The target, a DUF4188 domain-containing protein from Actinomycetes: MGPFPAVHPGRFTDAGDEEVTVFLIGMRFNKPWKVHRWLPVFVAMPRMIVYLKRHPAQGLLGLHGWAGRTILILQYWRSVQELQAFASAADAPHLAPWRRFMKTVRKDDAVGIWHETYRVAPDHRESVYVNMPAFGLAQATGHAPVDHGSRTAKQRMSRRGGRSAG

The starting design, an 82-residue minibinder: SYLDQFELTDEEYKMIAKFLAIDFKAFAPSPDSPAGIIGEAFLEADENDDFDFMRRVLLVMKDNRDKTKEEVFAALLELIRQ

This is the structural model for those sequences.
């Protein structure tokens, strides 16, 4: 295994047959010159991502993060219940920097934060990856080649849903 | 010395410099505006591994946390001209 994930040549799609909970959380540092407001969380975020990759929370299927004008963390969870259990775990040491940050963010407008949560059955989603390593839904739920029965978005969204997890 | 108030690694300084370059340049109305000049300076510091400059930038921002945006930008422009 090299330092770069293997690329899967050609077209593939996600293979999952069960509902997935997609969680987007984002941060905007509205006053980047106020380093004391954003720096602690900016440094804590990649450290928390590394921790979660080494100690996956129950139900966490995949996680990706980006930093640009805003910060975005995309998470795939098996169920909304498992996401909520993780978010509400009291006093976990790896969550303490986030809890301190959340108190700070409510005090003024120097940092903005948002989140969106979606529960998506297989027939309410579709994906295509071309010459990619396993990524997104395909990383979270498994992958399959795009074939004759999955060439269009309509075909990919026509899959029978698997069991919906509670 | 007390110049390590942030206790950051070299890699963390580079990540911050890249972030600040993107952020300031995205807000800049033009490349020659204060935000554009400051953003380019962060990009150059990252390209040259100028960690001393990166640290000084963070210290200027921290030491001027009670100032207006315009005052902080002026202090950063003065640092860049040195």
């Amino acid at each position: 295994m090299g330092p770069f994930p293997a690329v899967h040549p050609g077209r593939f799609t996600d293979a999952g047959d069960e509902e997935v909970t997609v969680f987007l959380i984002g941060m905007r540092f509205n006053k980047p010159w106020k380093v004391h407001r954003w720096l602690p969380v900016f440094v804590a975020m990649p450290r928390m991502i590394v921790y979660l990759k080494r100690h996956p929370a129950q139900g966490l299927l995949g996680l990706h993060g980006w930093a640009g004008r805003t910060i975005l963390i995309l998470q795939y969870w098996r169920s909304v219940q498992e996401l909520q259990a993780f978010a509400s775990a009291a006093d976990a040491p790896h969550l303490a920097p986030w809890r301190r940050f959340m108190k700070t963010v409510r005090k003024d407008d120097a940092v903005g934060i948002w989140h969106e949560t979606y529960r998506v059955a297989p027939d309410h989603r579709e994906s295509v990856y071309v010459n990619m390593p396993a990524f997104g839904l395909a990383q979270a739920t498994g992958h399959a080649p795009v074939d004759h029965g999955s060439r269009t978005a309509k075909q990919r969204m026509s899959r029978r849903g698997g069991r919906s997890a509670g | 010395s007390y110049l390590d108030q942030f206790e950051l690694t070299d890699e963390e300084y580079k990540m911050i410099a890249k972030f600040l370059a993107i952020d300031f340049k995205a807000f800049a109305p033009s490349p020659d505006s204060p935000a554009g000049i400051i953003g380019e300076a962060f990009l150059e510091a990252d390209e040259n591994d100028d960690f001393d400059f990166m640290r000084r930038v963070l210290l200027v921002m921290k030491d001027n946390r009670d100032k207006t945006k315009e005052e902080v930008f002026a202090a950063l422009l003065e640092l860049i001209r040195q």

The site on the target was largely hydrophobic. A helical stretch supplied Val35, His36, Trp38, Leu39, Phe42, Pro46 and Arg47, strands supplied Phe29 and Ile71, and loops carried Pro32, Trp33, Gly68 and Arg69. The binder laid helix 2 across this surface, while helices 4 and 5 met it around the target's Trp33. All structures and outcomes here were computed, and none was measured in an assay.

Trial 1 made F6K and M61V in the starting design. The binder's Phe6, in helix 1, had no lasting contact, while Met61, in helix 4, lay against the target's Trp33 and Val35. The pair shifted predicted binding very unfavorably, and no reliable complex emerged. Short, branched valine may fit poorly where methionine reached.

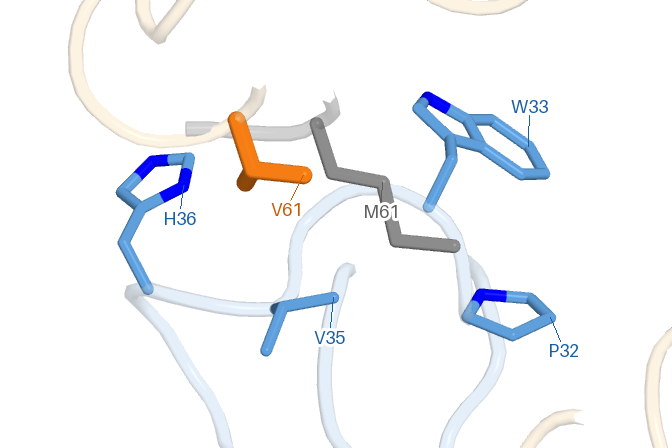
M61V near the target's Trp33 and Val35, with the old side chain gray, the new one orange and target residues blue. These views use one predicted model apiece and draw its polar contacts as dashes; the text follows the consensus of the predictions, so the two can differ.

Trial 2 combined M61L, at the same position, with F73V, replacing a helix 5 ring that touched the target's Trp33. Weaker binding was computed. Leu61 kept methionine's partners, but Val73 lost hold of the tryptophan, suggesting that the missing aromatic contact was the cost.

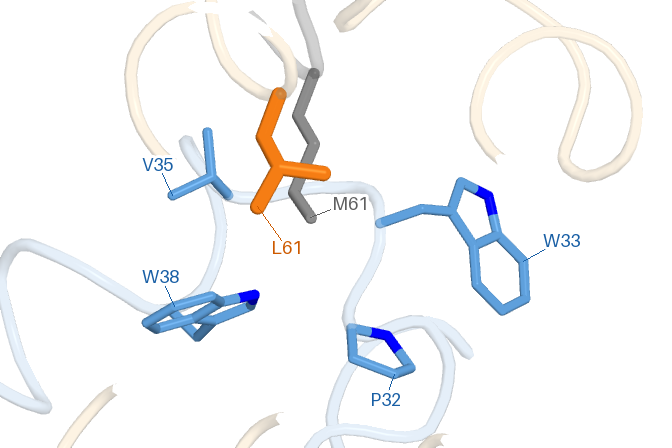
M61L beside the target's Trp33, Val35 and Trp38.

Trial 3 examined F27Y and M61W, changing a helix 2 ring without a settled partner and the methionine against the target's Trp33 and Val35. Predicted binding was greatly diminished. The binder could not be placed with confidence, so crowding by the bulky new tryptophan is only a possibility.

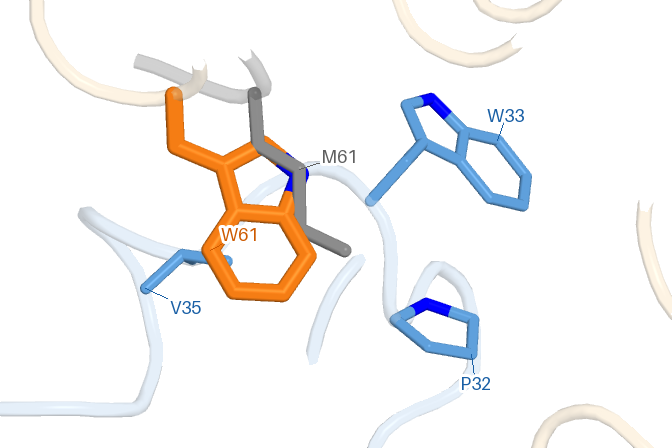
M61W with the target's Pro32, Trp33 and Val35.

Trial 4 introduced F19I and L20R in helix 2, where Phe19 touched the target's Phe29, Trp38 and Phe42, and Leu20 also met Trp38. All told, the variant was predicted to bind far more weakly, with no dependable pose. Arginine's charge was plausibly unwelcome on this aromatic patch.

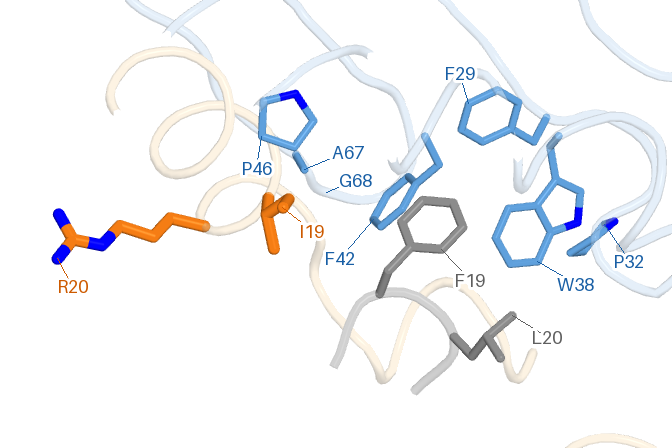
F19I and L20R, overlaid on the earlier pose, near the target's Phe29, Trp38 and Phe42.

Trial 5 put F19D at that aromatic patch and M61Q at the contact with the target's Trp33 and Val35. Together they moved modelled binding sharply downward and left the arrangement uncertain. Both exchanged nonpolar side chains for polar ones, which may have been costly to bury without hydrogen-bond partners.

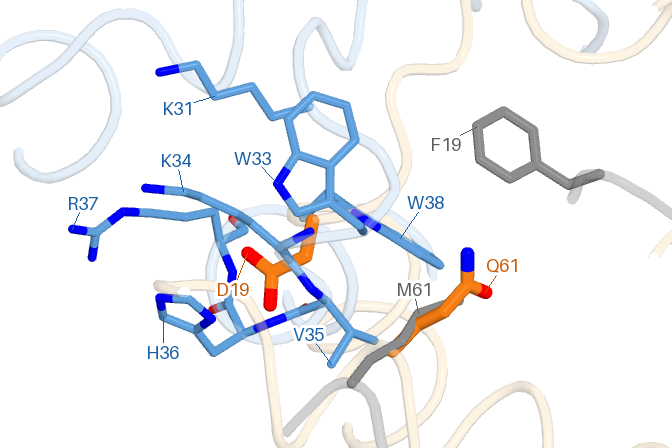
F19D and M61Q, overlaid on the earlier pose, with the target's Trp33, Val35 and Trp38.

Trial 6 made F19A alone, removing the ring that met the target's Phe29, Trp38 and Phe42. Computed binding was essentially unaltered, and the start remained the running best. Ala19 kept only Phe42, while the binder's Glu7 gained a backbone hydrogen bond to the target's Arg47. The ring seemed dispensable, so its loss alone probably did not explain trials 4 and 5.

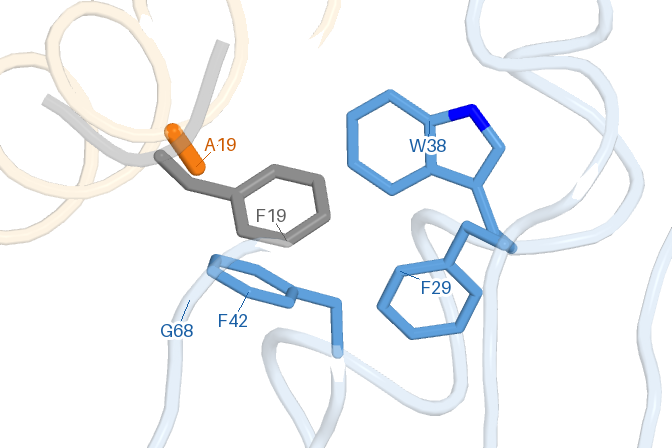
F19A among the target's Phe29, Trp38 and Phe42.

Trial 7 tested K62Y in helix 4, where lysine only grazed the target's Val35. Predicted binding was greatly enhanced, and this became the running best. Tyr62 rested against the target's His36, probably offering that ring a broader surface than lysine could. Elsewhere, the binder's Phe6 gained packing with the target's Pro40 and a backbone hydrogen bond to Arg47, and its Ile16 reached Trp38, though its Val72 slipped from Trp33.

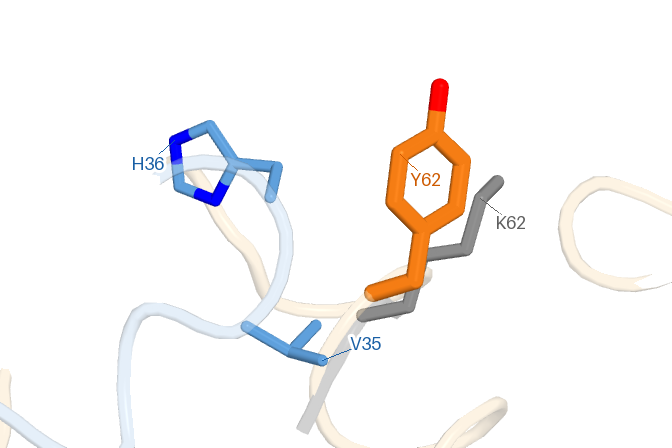
K62Y beside the target's Val35 and His36.

Trial 8 added M15A and K69S to the K62Y design. Met15, in helix 2, had touched the target's Phe42, and Lys69, in helix 5, its Trp33. The variant was expected to bind far more weakly and had no trustworthy placement. Shortening both side chains likely removed nonpolar packing, which lysine can supply through its long stem.

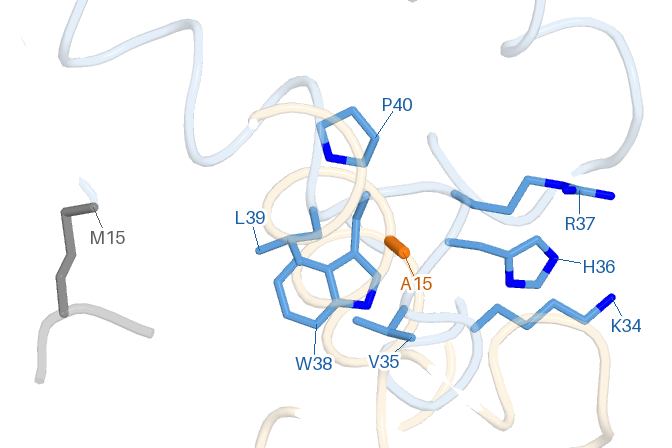
M15A, overlaid on the earlier pose, with the target's Trp38, Leu39 and Pro40.

Trial 9 paired F19M with L58D. The binder's Phe19 now contacted the target's Phe29 and Phe42, while Leu58, in helix 4, skimmed its Val35 and Trp38. Placed in the running best, the mutations shifted predicted binding far for the worse. No clear complex was modelled, but a carboxylate in leucine's hydrophobic surroundings was a plausible liability.

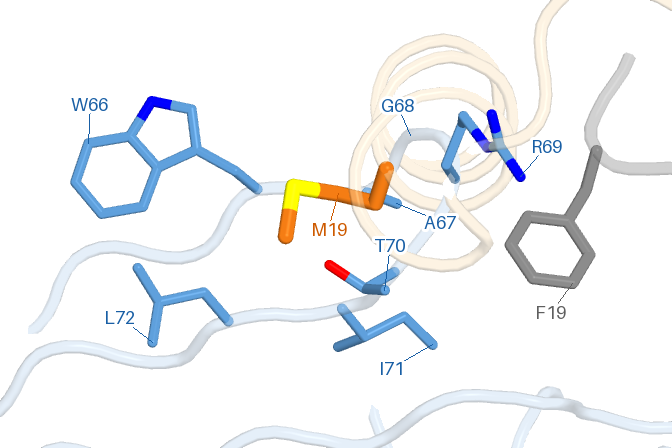
F19M, overlaid on the earlier pose, with the target's Gly68, Arg69 and Ile71.

Trial 10 made V72L in helix 5, where valine hardly reached the target's Trp33. Binding was computed to be about the same, and the mutation was not kept. The longer leucine did settle against the tryptophan, but more cover for an already well-surrounded ring apparently added little.

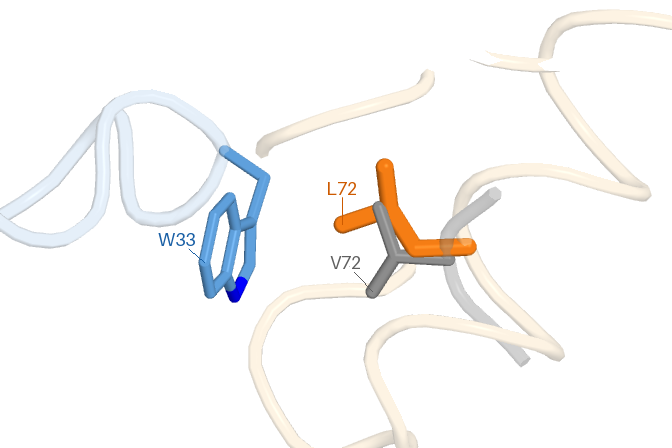
V72L next to the target's Trp33.

Trial 11 examined F24M and L58W. Phe24, in helix 2, lay on the target's Pro32 and Trp33, while Leu58 brushed its Val35 and Trp38. Modelled binding was much diminished. Met24 only grazed Pro32, and Trp58 scarcely met Val35. Lost ring packing or excess bulk at position 58 may have outweighed new contacts from the binder's Leu20 to Pro32 and its Val72 to Trp33.

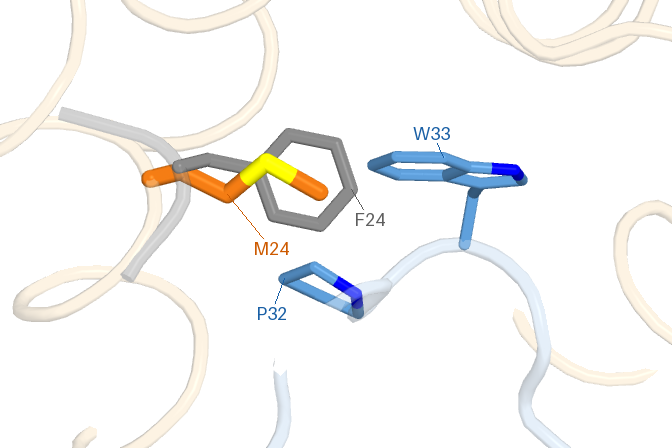
F24M beside the target's Pro32 and Trp33.

Trial 12 brought I16M and F27L to helix 2. Ile16 touched the target's Trp38, Leu39 and Phe42, and Phe27 by now touched its Trp33. Overall, the variant was predicted to bind much like the running best and was set aside. Met16 kept the same partners and Leu27 added the target's Pro32, which suggests a roughly even exchange of hydrophobic packing.

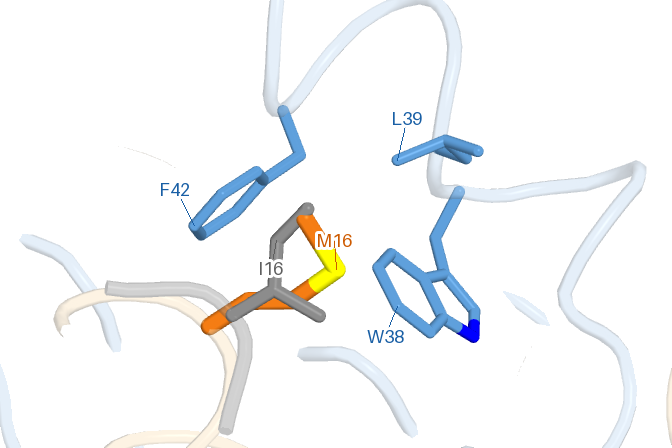
I16M among the target's Trp38, Leu39 and Phe42.

Trial 13 combined F19V with F27L, replacing one ring against the target's Phe29 and Phe42 and another against its Trp33. The pair shifted predicted binding favorably and joined K62Y in the running best. Val19 met the target's Phe29 and Ile71, Leu27 met its Pro32 and Trp33, and the binder's Leu20 gained Phe29 and Pro32. Smaller side chains may have let helix 2 settle better, although neither mutation was tested alone.

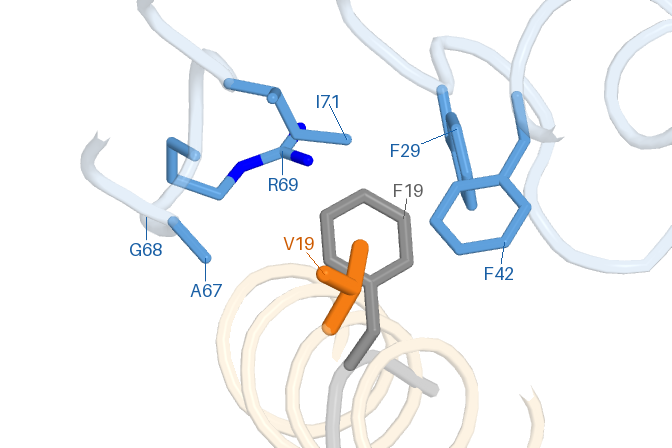
F19V near the target's Phe29, Phe42 and Ile71.

Trial 14 made L8K and V19Q. Leu8, in a binder loop, rested on the target's Leu39, and Val19 on its Phe29 and Ile71. Tighter binding was computed, and both mutations were carried forward. Gln19 kept valine's partners, regained the target's Phe42 and hydrogen-bonded to the backbone of its Gly68. Lys8 barely reached Leu39, but the binder's Ile16 and Leu58 now touched it, while its Phe6 lost contacts. Glutamine's blend of packing and a satisfied polar group may explain the gain, though L8K could have contributed.

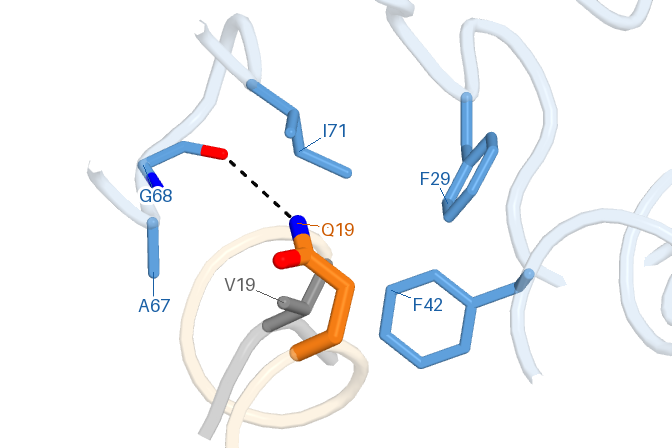
V19Q with the target's Phe29, Phe42, Gly68 and Ile71.

Trial 15 tested I16V and M61R. The binder's Ile16 lay against the target's Leu39, Phe42 and Val43, and its Met61 against Trp33 and Val35. Predicted binding fell steeply, leaving no credible pose. Trimming one hydrophobic contact while putting a charge into another was the likely cause.

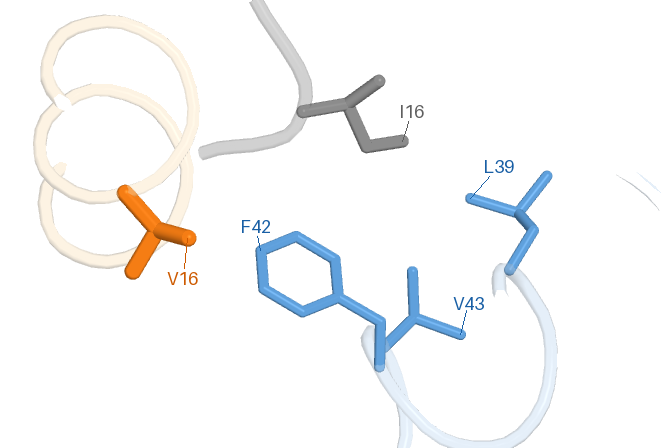
I16V, overlaid on the earlier pose, with the target's Leu39, Phe42 and Val43.

Trial 16 combined Y62R and K69Q, at positions touching the target's His36 and Trp33, respectively. On balance, the variant was predicted to bind about as well as the running best, which stayed unchanged. Gln69 preserved the tryptophan contact, while Arg62 found no stable partner. The contacts do not explain why losing the tyrosine cost so little.

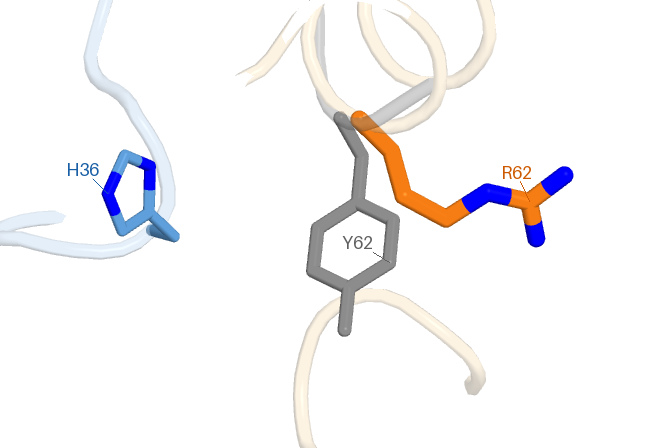
Y62R near the target's His36.

The best design overall came from trial 14, carried L8K, F19Q, F27L and K62Y, and was predicted to bind far better than the start: SYLDQFEKTDEEYKMIAKQLAIDFKALAPSPDSPAGIIGEAFLEADENDDFDFMRRVLLVMYDNRDKTKEEVFAALLELIRQ

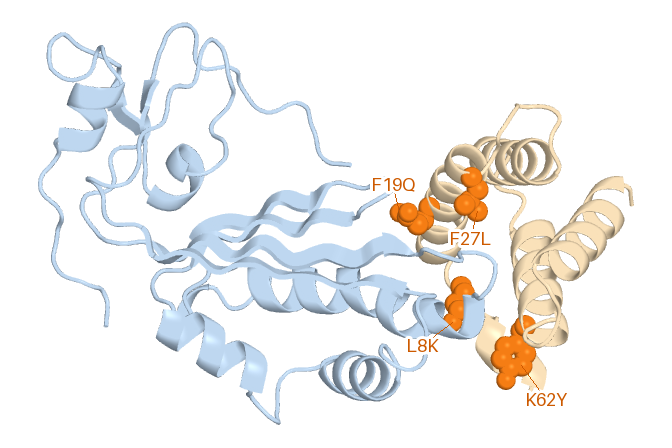
The whole final complex, with the target pale blue, the binder pale orange and side chains that differ from the start as orange spheres.

The predictions favored a largely hydrophobic face on binder helix 2, with Met15 and Ile16 around the target's Phe42, Leu20 on its Pro32 and Trp38, and Phe24 and Leu27 over its Pro32 and Trp33. Binder position 19 needed no ring, and the best design used a glutamine that reached the target's Gly68 backbone. The binder's Glu12 and Asp23 formed salt bridges with the target's Arg47 and Arg69, though neither was varied.

On helices 4 and 5, the predictions favored keeping Met61 and Phe73 against the target's Trp33, with a side chain as long as lysine or glutamine at position 69. Tyr62 against the target's His36 gave the clearest single gain, although it later appeared replaceable. They disfavored variants that put charge at binder positions 20, 58 or 61, replaced Met61 at all, enlarged Leu58, or trimmed packing side chains at 15, 16, 24, 69 or 73. Each of these cautions rests on paired mutations.